Student: The target is a 3'-5' exonuclease from Acinetobacter baumannii: YEYDIPFAKRYLIDKGLIPAEGDEELTMLAFAIATLYHEGEEFGTGPILMISYADGSEARVITWKKIDLPYVDVVSTEKEMIKRFLRVVREKDPDVLITYNGDNFDFAYLKKRSEELGIKFTLGRDGSEPKIQRMGDRFAVEVKGRIHFDLY

The starting minibinder is: QAEEIALQFLEALEKIIEDVLEEEEDDDDDDEEEESELRNYYDQLLSKEIKQLAKIFAALASQ

All structures and binding effects here are computed rather than measured.

What is the expected outcome of Gln8Met/Phe9Ile/Lys15Gln, in the binder's first helix?

Tutor: Probably improved binding, by prediction, so this becomes the working design. Met8 keeps the backbone hydrogen bond and packing with target Tyr71. The smaller Ile9 retains target Ser52 and Val61 but gives up Ala59 and Arg60, while Gln15 keeps target Leu69 and loses Ile67. These thinner contacts don't explain the gain.

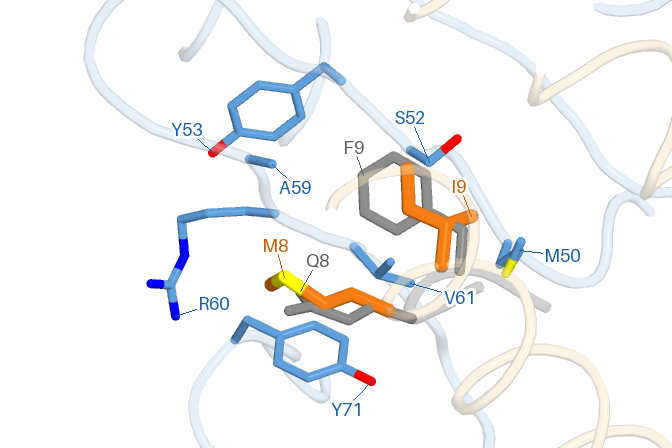
Phe9Ile and Gln8Met near target Ser52, Val61 and Tyr71, with old side chains gray, new ones orange and target residues blue. Throughout, dashed lines are the polar contacts of just the one model drawn; the description keeps to bonds found in a majority of the models.

Student: Which way does Met8Ile/Tyr41Ser move binding?

Tutor: Downward, by prediction, with no reliable placement on the target. Met8 lay against target Tyr71, and Tyr41, in the second helix, touched target His38 and hydrogen-bonded to the Tyr37 backbone. Serine is probably too short to do the same.

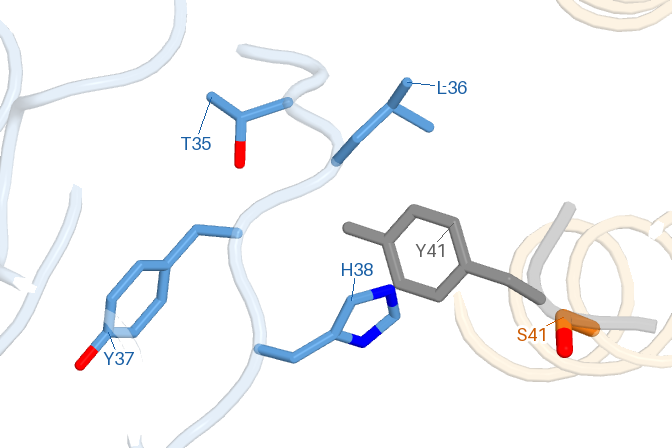
Tyr41Ser beside target Tyr37 and His38.

Student: Is Ile9Thr/Leu13Phe an improvement?

Tutor: No, it is a large predicted step backward, and the pose is uncertain. Threonine adds polarity where Ile9 met target Ser52 and Val61, and phenylalanine may crowd the spot where Leu13 met Ala34 and Met50.

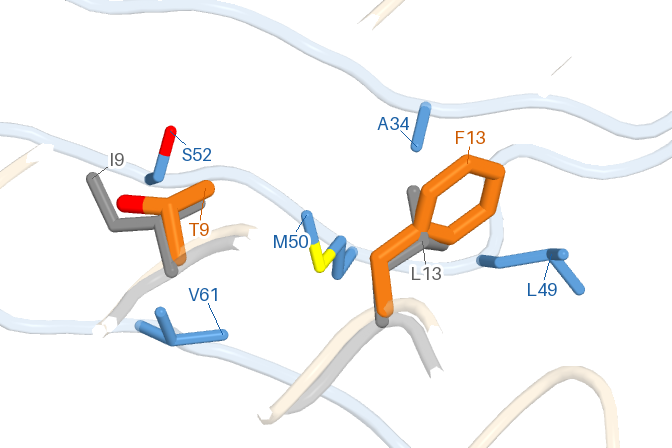
Ile9Thr and Leu13Phe near target Ala34, Met50, Ser52 and Val61.

Student: Would Ile9Ala/Gln15Leu be expected to raise or lower binding?

Tutor: It is predicted to lower it, with no dependable pose. Gln15 touched target Leu69, and alanine probably cannot fill Ile9's space against target Ser52 and Val61.

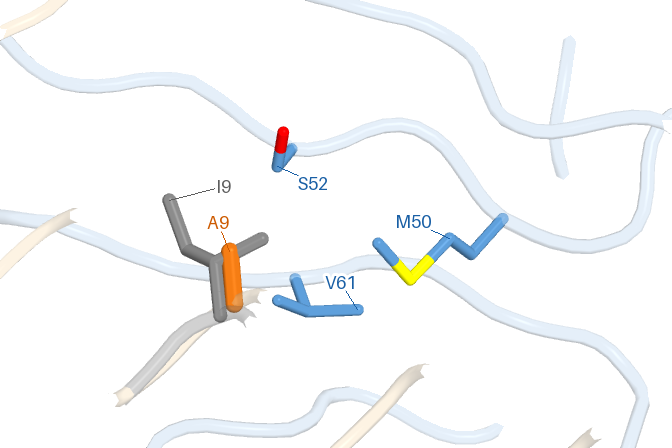
Ile9Ala near target Met50, Ser52 and Val61.

Student: Does Ile56Val/Ala59Gln, in the second helix, tend to improve or spoil predicted binding?

Tutor: Neither, in the predictions, so the working design stays. Val56 keeps target Thr99 and Tyr100 and adds Ala30, while Gln59 keeps target Leu151 and adds Ile98. Extra contacts need not bring a gain.

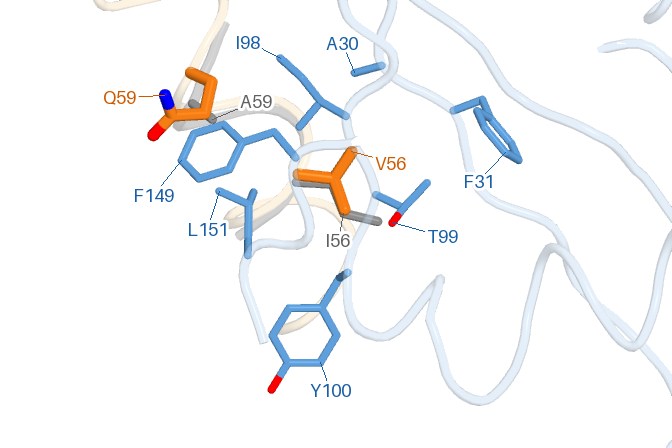
Ile56Val and Ala59Gln near target Ala30, Ile98, Tyr100 and Leu151.

Student: What does Leu13Ile/Tyr41Ala do to affinity?

Tutor: It reduces predicted affinity and leaves the placement unresolved. Isoleucine branches closer to the backbone than leucine, so may fit target Ala34 and Met50 less well. Alanine removes the ring and hydroxyl that lay by target Tyr37 and His38.

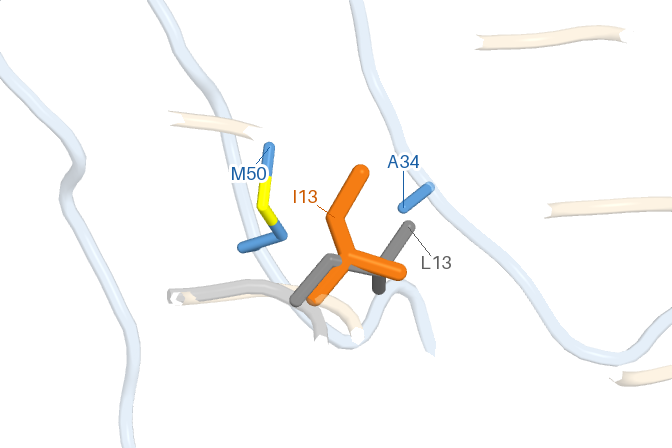
Leu13Ile beside target Ala34 and Met50.

Student: What should I expect from Gln52Ile/Ala59Arg?

Tutor: Predicted binding is about unchanged, and neither edit is kept. Ile52 rests on target Tyr100 as glutamine did, and Arg59 adds target Phe149 to Leu151. Binder position 59 seems to have room for long side chains.

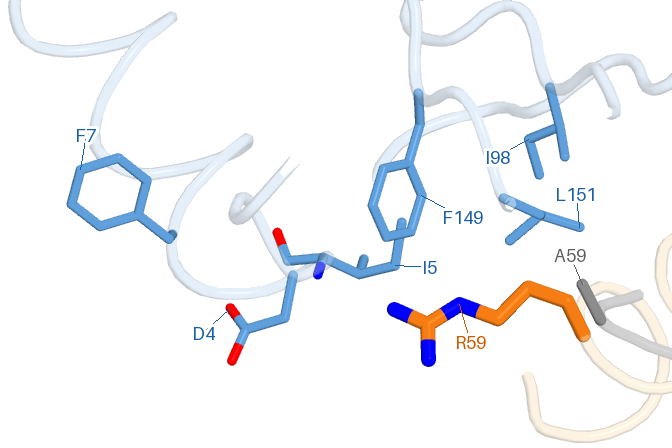
Ala59Arg near target Phe149 and Leu151.

Student: In which direction does Leu45Tyr/Leu60Val take binding?

Tutor: Upward, by prediction, and both second-helix edits join the working design. Leu45 grazed target Thr35, and tyrosine also brushes Ile33 and Ala34. Val60 keeps target Ala30, Ala54 and Asp55 and adds Met28. Binder Val20 and Ile56 gain contacts too, so the helices may sit more snugly.

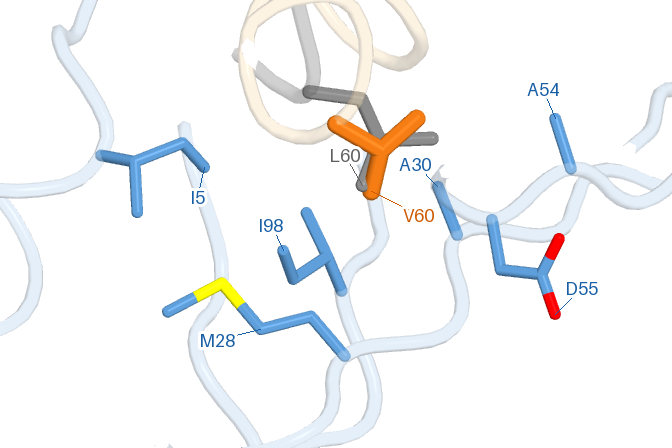
Leu60Val near target Met28, Ala30, Ala54 and Asp55.

Student: Does Leu13Ile/Ser62Ala improve on that?

Tutor: No, it is a predicted step backward. Ala62, in the binder's tail, firms up a faint contact with target Ile5, but Ile13 holds only target Met50 and loses Ala34. Leucine's shape may be needed to span both.

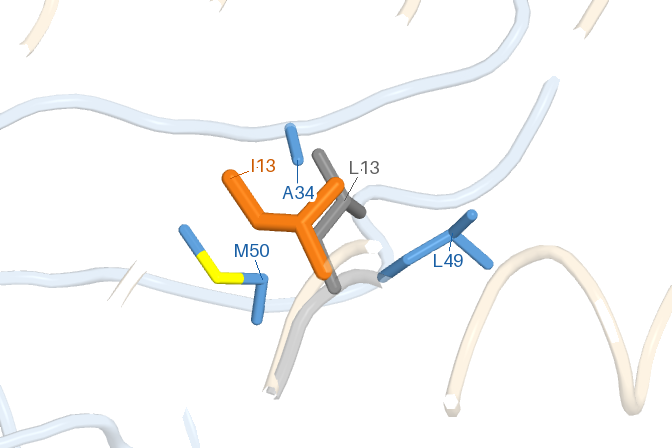
Leu13Ile near target Ala34, Leu49 and Met50.

Student: Is Tyr41Val/Phe57Ile/Ala58Glu predicted to raise or lower binding?

Tutor: It is expected to lower it sharply, with no trustworthy pose. Valine cannot make Tyr41's side-chain hydrogen bond. Further along that helix, isoleucine replaces a ring lying on target Ala30, Ser52, Tyr53 and Ala54, and glutamate puts charge where alanine skimmed target Tyr3. Any of these could contribute.

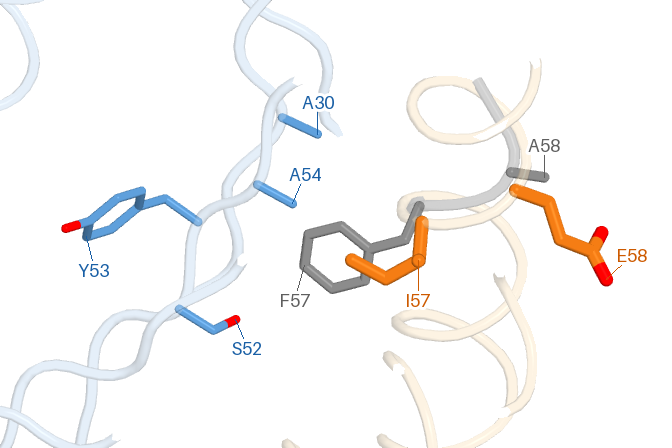
Phe57Ile and Ala58Glu, with target Ala30, Ser52, Tyr53 and Ala54.

Student: Does Ile5Arg/Ala61Phe help or hurt?

Tutor: It is predicted to help, and both edits are carried forward. Binder Ile5, early in the first helix, sat on target Ala59; arginine only brushes that area. In the tail, Ala61 had no lasting contact, whereas phenylalanine covers target Ala54, Gly56, Glu58 and Ala59. Small residues there plausibly leave room for a flat ring.

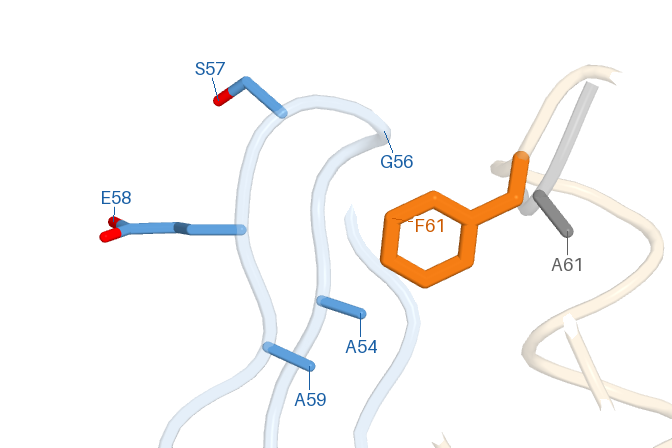
Ala61Phe against target Ala54, Gly56, Glu58 and Ala59.

Student: What happens to affinity with Glu11Leu/Phe61Tyr?

Tutor: Predicted affinity falls steeply, and the pose becomes doubtful. Glu11, in the first helix, touched target Leu69. Tyrosine's hydroxyl may not fit where Phe61 lay, though losing the glutamate could matter as much.

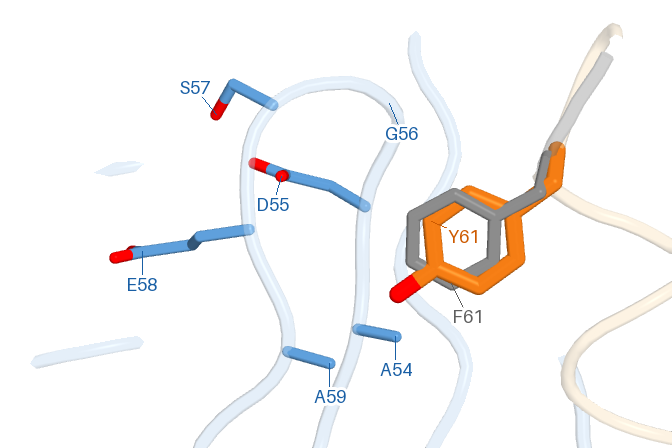
Phe61Tyr near target Ala54, Gly56, Glu58 and Ala59.

Student: What is the expected outcome of Gln52Ile/Phe57Met?

Tutor: Predicted binding improves, and both enter the working design. Ile52 stays on target Tyr100, and Met57 keeps phenylalanine's contacts with target Ala54 and Ala59. Flexible methionine may accommodate binder Phe61, which now reaches target Ser57, but the contacts offer no clear explanation.

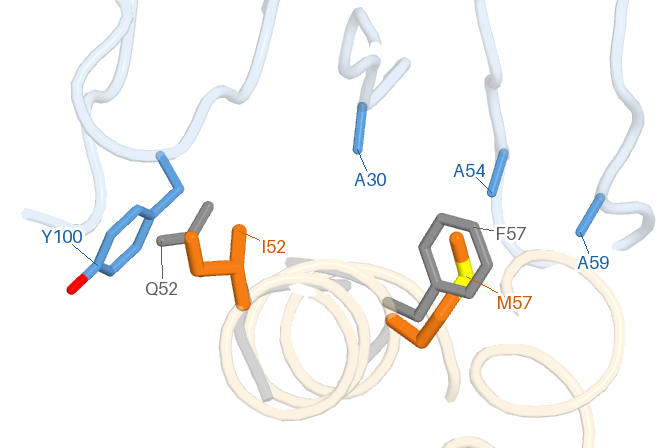
Phe57Met and Gln52Ile near target Ala54, Ala59 and Tyr100.

Student: Which way does binding go with Asp19Val/Glu49Met?

Tutor: Upward, in the prediction, so both are kept. In the first helix, Val19 trades a salt bridge with target Lys65 for packing against it. In the second, Met49 grazes target Ile33, where glutamate had no stable contact. Exposed salt bridges often contribute little, and shedding acids may suit this acid-rich target.

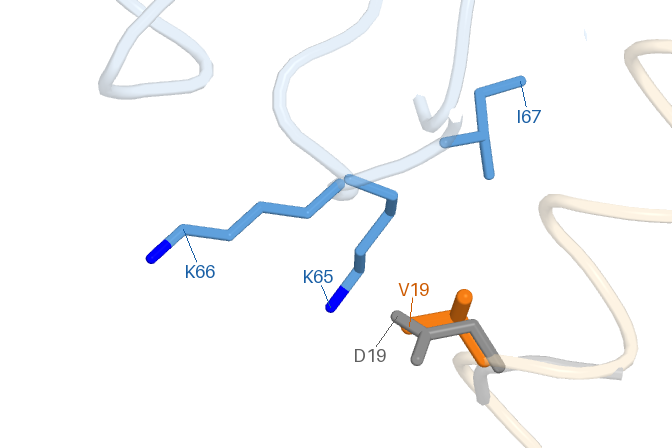
Asp19Val beside target Lys65, Lys66 and Ile67.

Student: Is Glu23Tyr/Ile52Thr/Lys55Arg an improvement?

Tutor: No, predicted binding slips. Tyr23, in the first helix, loses glutamate's salt bridge with target Lys65 and, unlike Val19, gains nothing in return. Thr52 still touches target Tyr100, with less nonpolar surface, while Arg55 keeps Tyr100 but loses Tyr3.

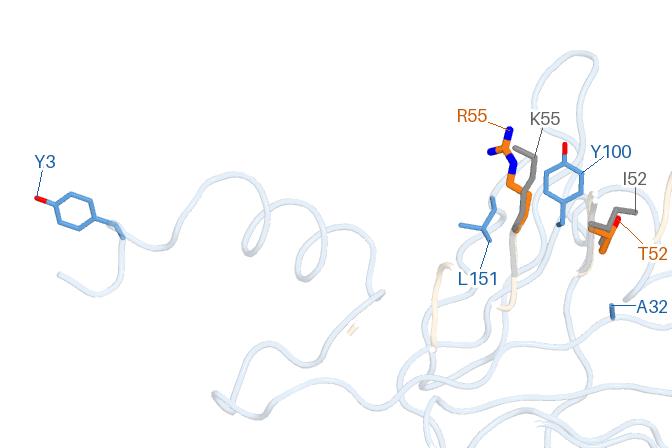
Lys55Arg and Ile52Thr near target Tyr3 and Tyr100.

Student: Would Ser36Lys/Lys55Ala, in the second helix, be expected to raise or lower binding?

Tutor: It is predicted to lower it greatly. Position 36 makes no persistent contact either way. Lys55 lay against target Tyr3 and Tyr100, while alanine touches only Leu151. That points to lysine's long chain lying along the rings, although the added charge at 36 could also count.

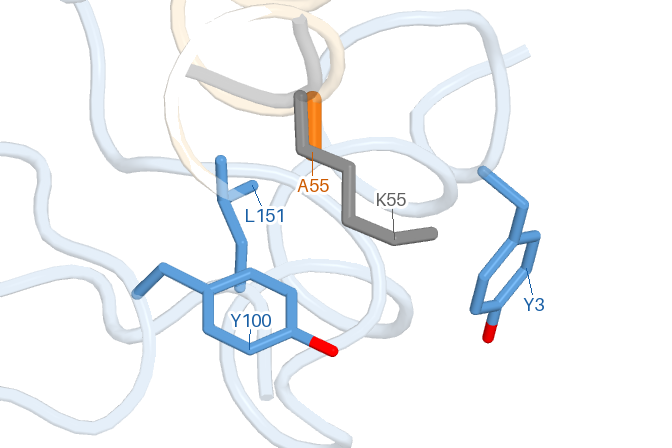
Lys55Ala near target Tyr3, Tyr100 and Leu151.

Student: Does Ala12Asn/Leu53Arg tend to improve or spoil modelled binding?

Tutor: It is predicted to spoil it badly, with no settled pose. Ala12, in the first helix, sat on target Val61, and Leu53, in the second, lightly met target Ala32 and Ser52. Larger polar groups may find neither room nor partners there.

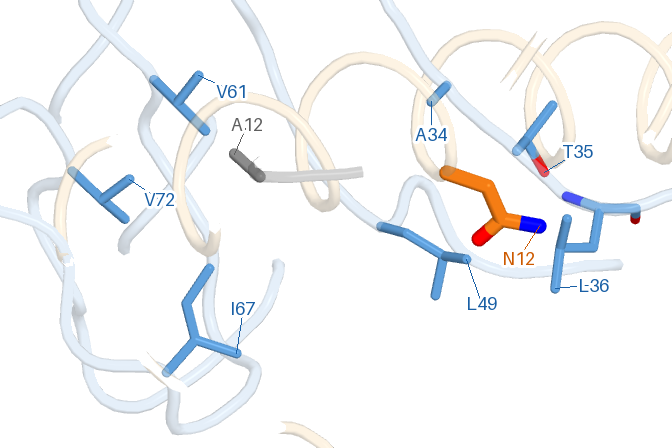
Ala12Asn laid onto the earlier design's pose, near target Leu49, Val61 and Ile67.

Student: What does Ile56Thr/Ala58Val do to affinity?

Tutor: It greatly reduces predicted affinity. Ile56 touched target Ala30, Phe31 and Leu151; the more polar threonine keeps only Ala30. Val58 loses alanine's packing on target Tyr3 and its backbone hydrogen bond with Asp4, perhaps because its bulk holds the chains apart.

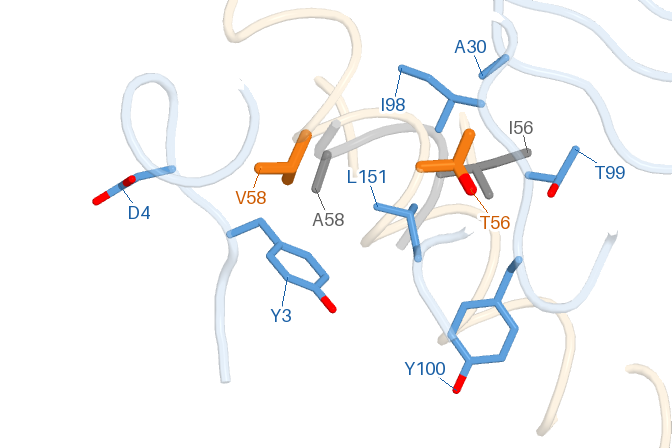
Ile56Thr and Ala58Val near target Tyr3, Asp4, Ala30 and Leu151.

Student: What should I expect from Gln15Ile/Ile16Asp?

Tutor: Predicted binding is much diminished, and the placement is unclear. Gln15 lay on target Ile67 and Leu69. Ile16 nestled among target Leu49, Met50, Thr63, Lys65 and Ile67, where burying aspartate's charge is likely costly.

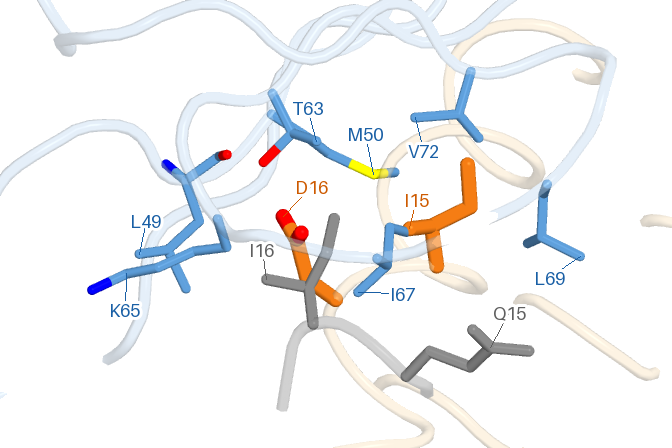
Ile16Asp and Gln15Ile laid onto the earlier design's pose, near target Leu49, Met50, Ile67 and Leu69.

Student: Which design comes out best?

Tutor: The working design established by Asp19Val/Glu49Met. It has a confidently modelled interface and is predicted to bind far better than the start. It also carries Ile5Arg/Gln8Met/Phe9Ile/Lys15Gln/Leu45Tyr/Gln52Ile/Phe57Met/Leu60Val/Ala61Phe.

Its sequence is: QAEERALMILEALEQIIEVVLEEEEDDDDDDEEEESELRNYYDQYLSKMIKILAKIMAAVFSQ

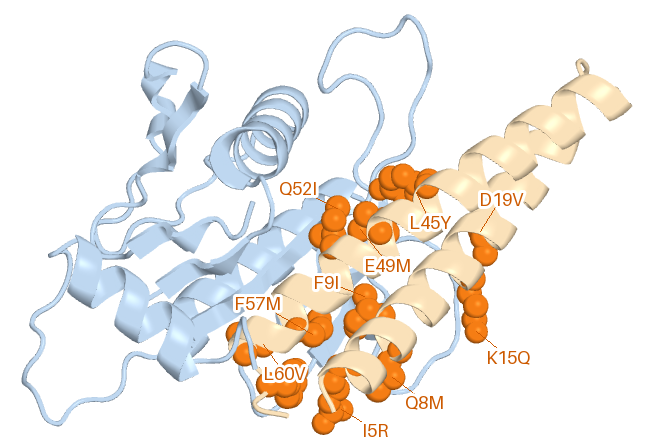
The final complex, with the target pale blue, the binder pale orange and side chains that differ from the start as orange spheres.

Student: So what does this target want from a binder?

Tutor: The predictions favor nonpolar side chains fitted to its strands, though edits came in groups, so individual roles are inferred. On the first helix, that means Ile9 and a small Ala12 against target Val61, Leu13 across Ala34 and Met50, and Ile16 among Leu49, Met50 and Ile67. Binder Met8 covers target Tyr71, while Val19 and an acidic Glu23 meet target Lys65.

On the second helix, they favor Tyr41 and Tyr45 hydrogen-bonding to the target backbone at Tyr37 and Thr35, a long Lys55 against target Tyr3 and Tyr100, and a nonpolar position 56 on Ala30. Binder Met57, Val60 and Phe61 gather around target Ala54, and small binder residues at 58 and 59 make backbone hydrogen bonds with target Asp4 and Ile5, though 59 appears to tolerate longer ones.

They disfavor polar or charged replacements at binder positions 9, 12, 16, 53 and 56, reshaping Leu13, shortening Tyr41 or Lys55, and enlarging Ala58.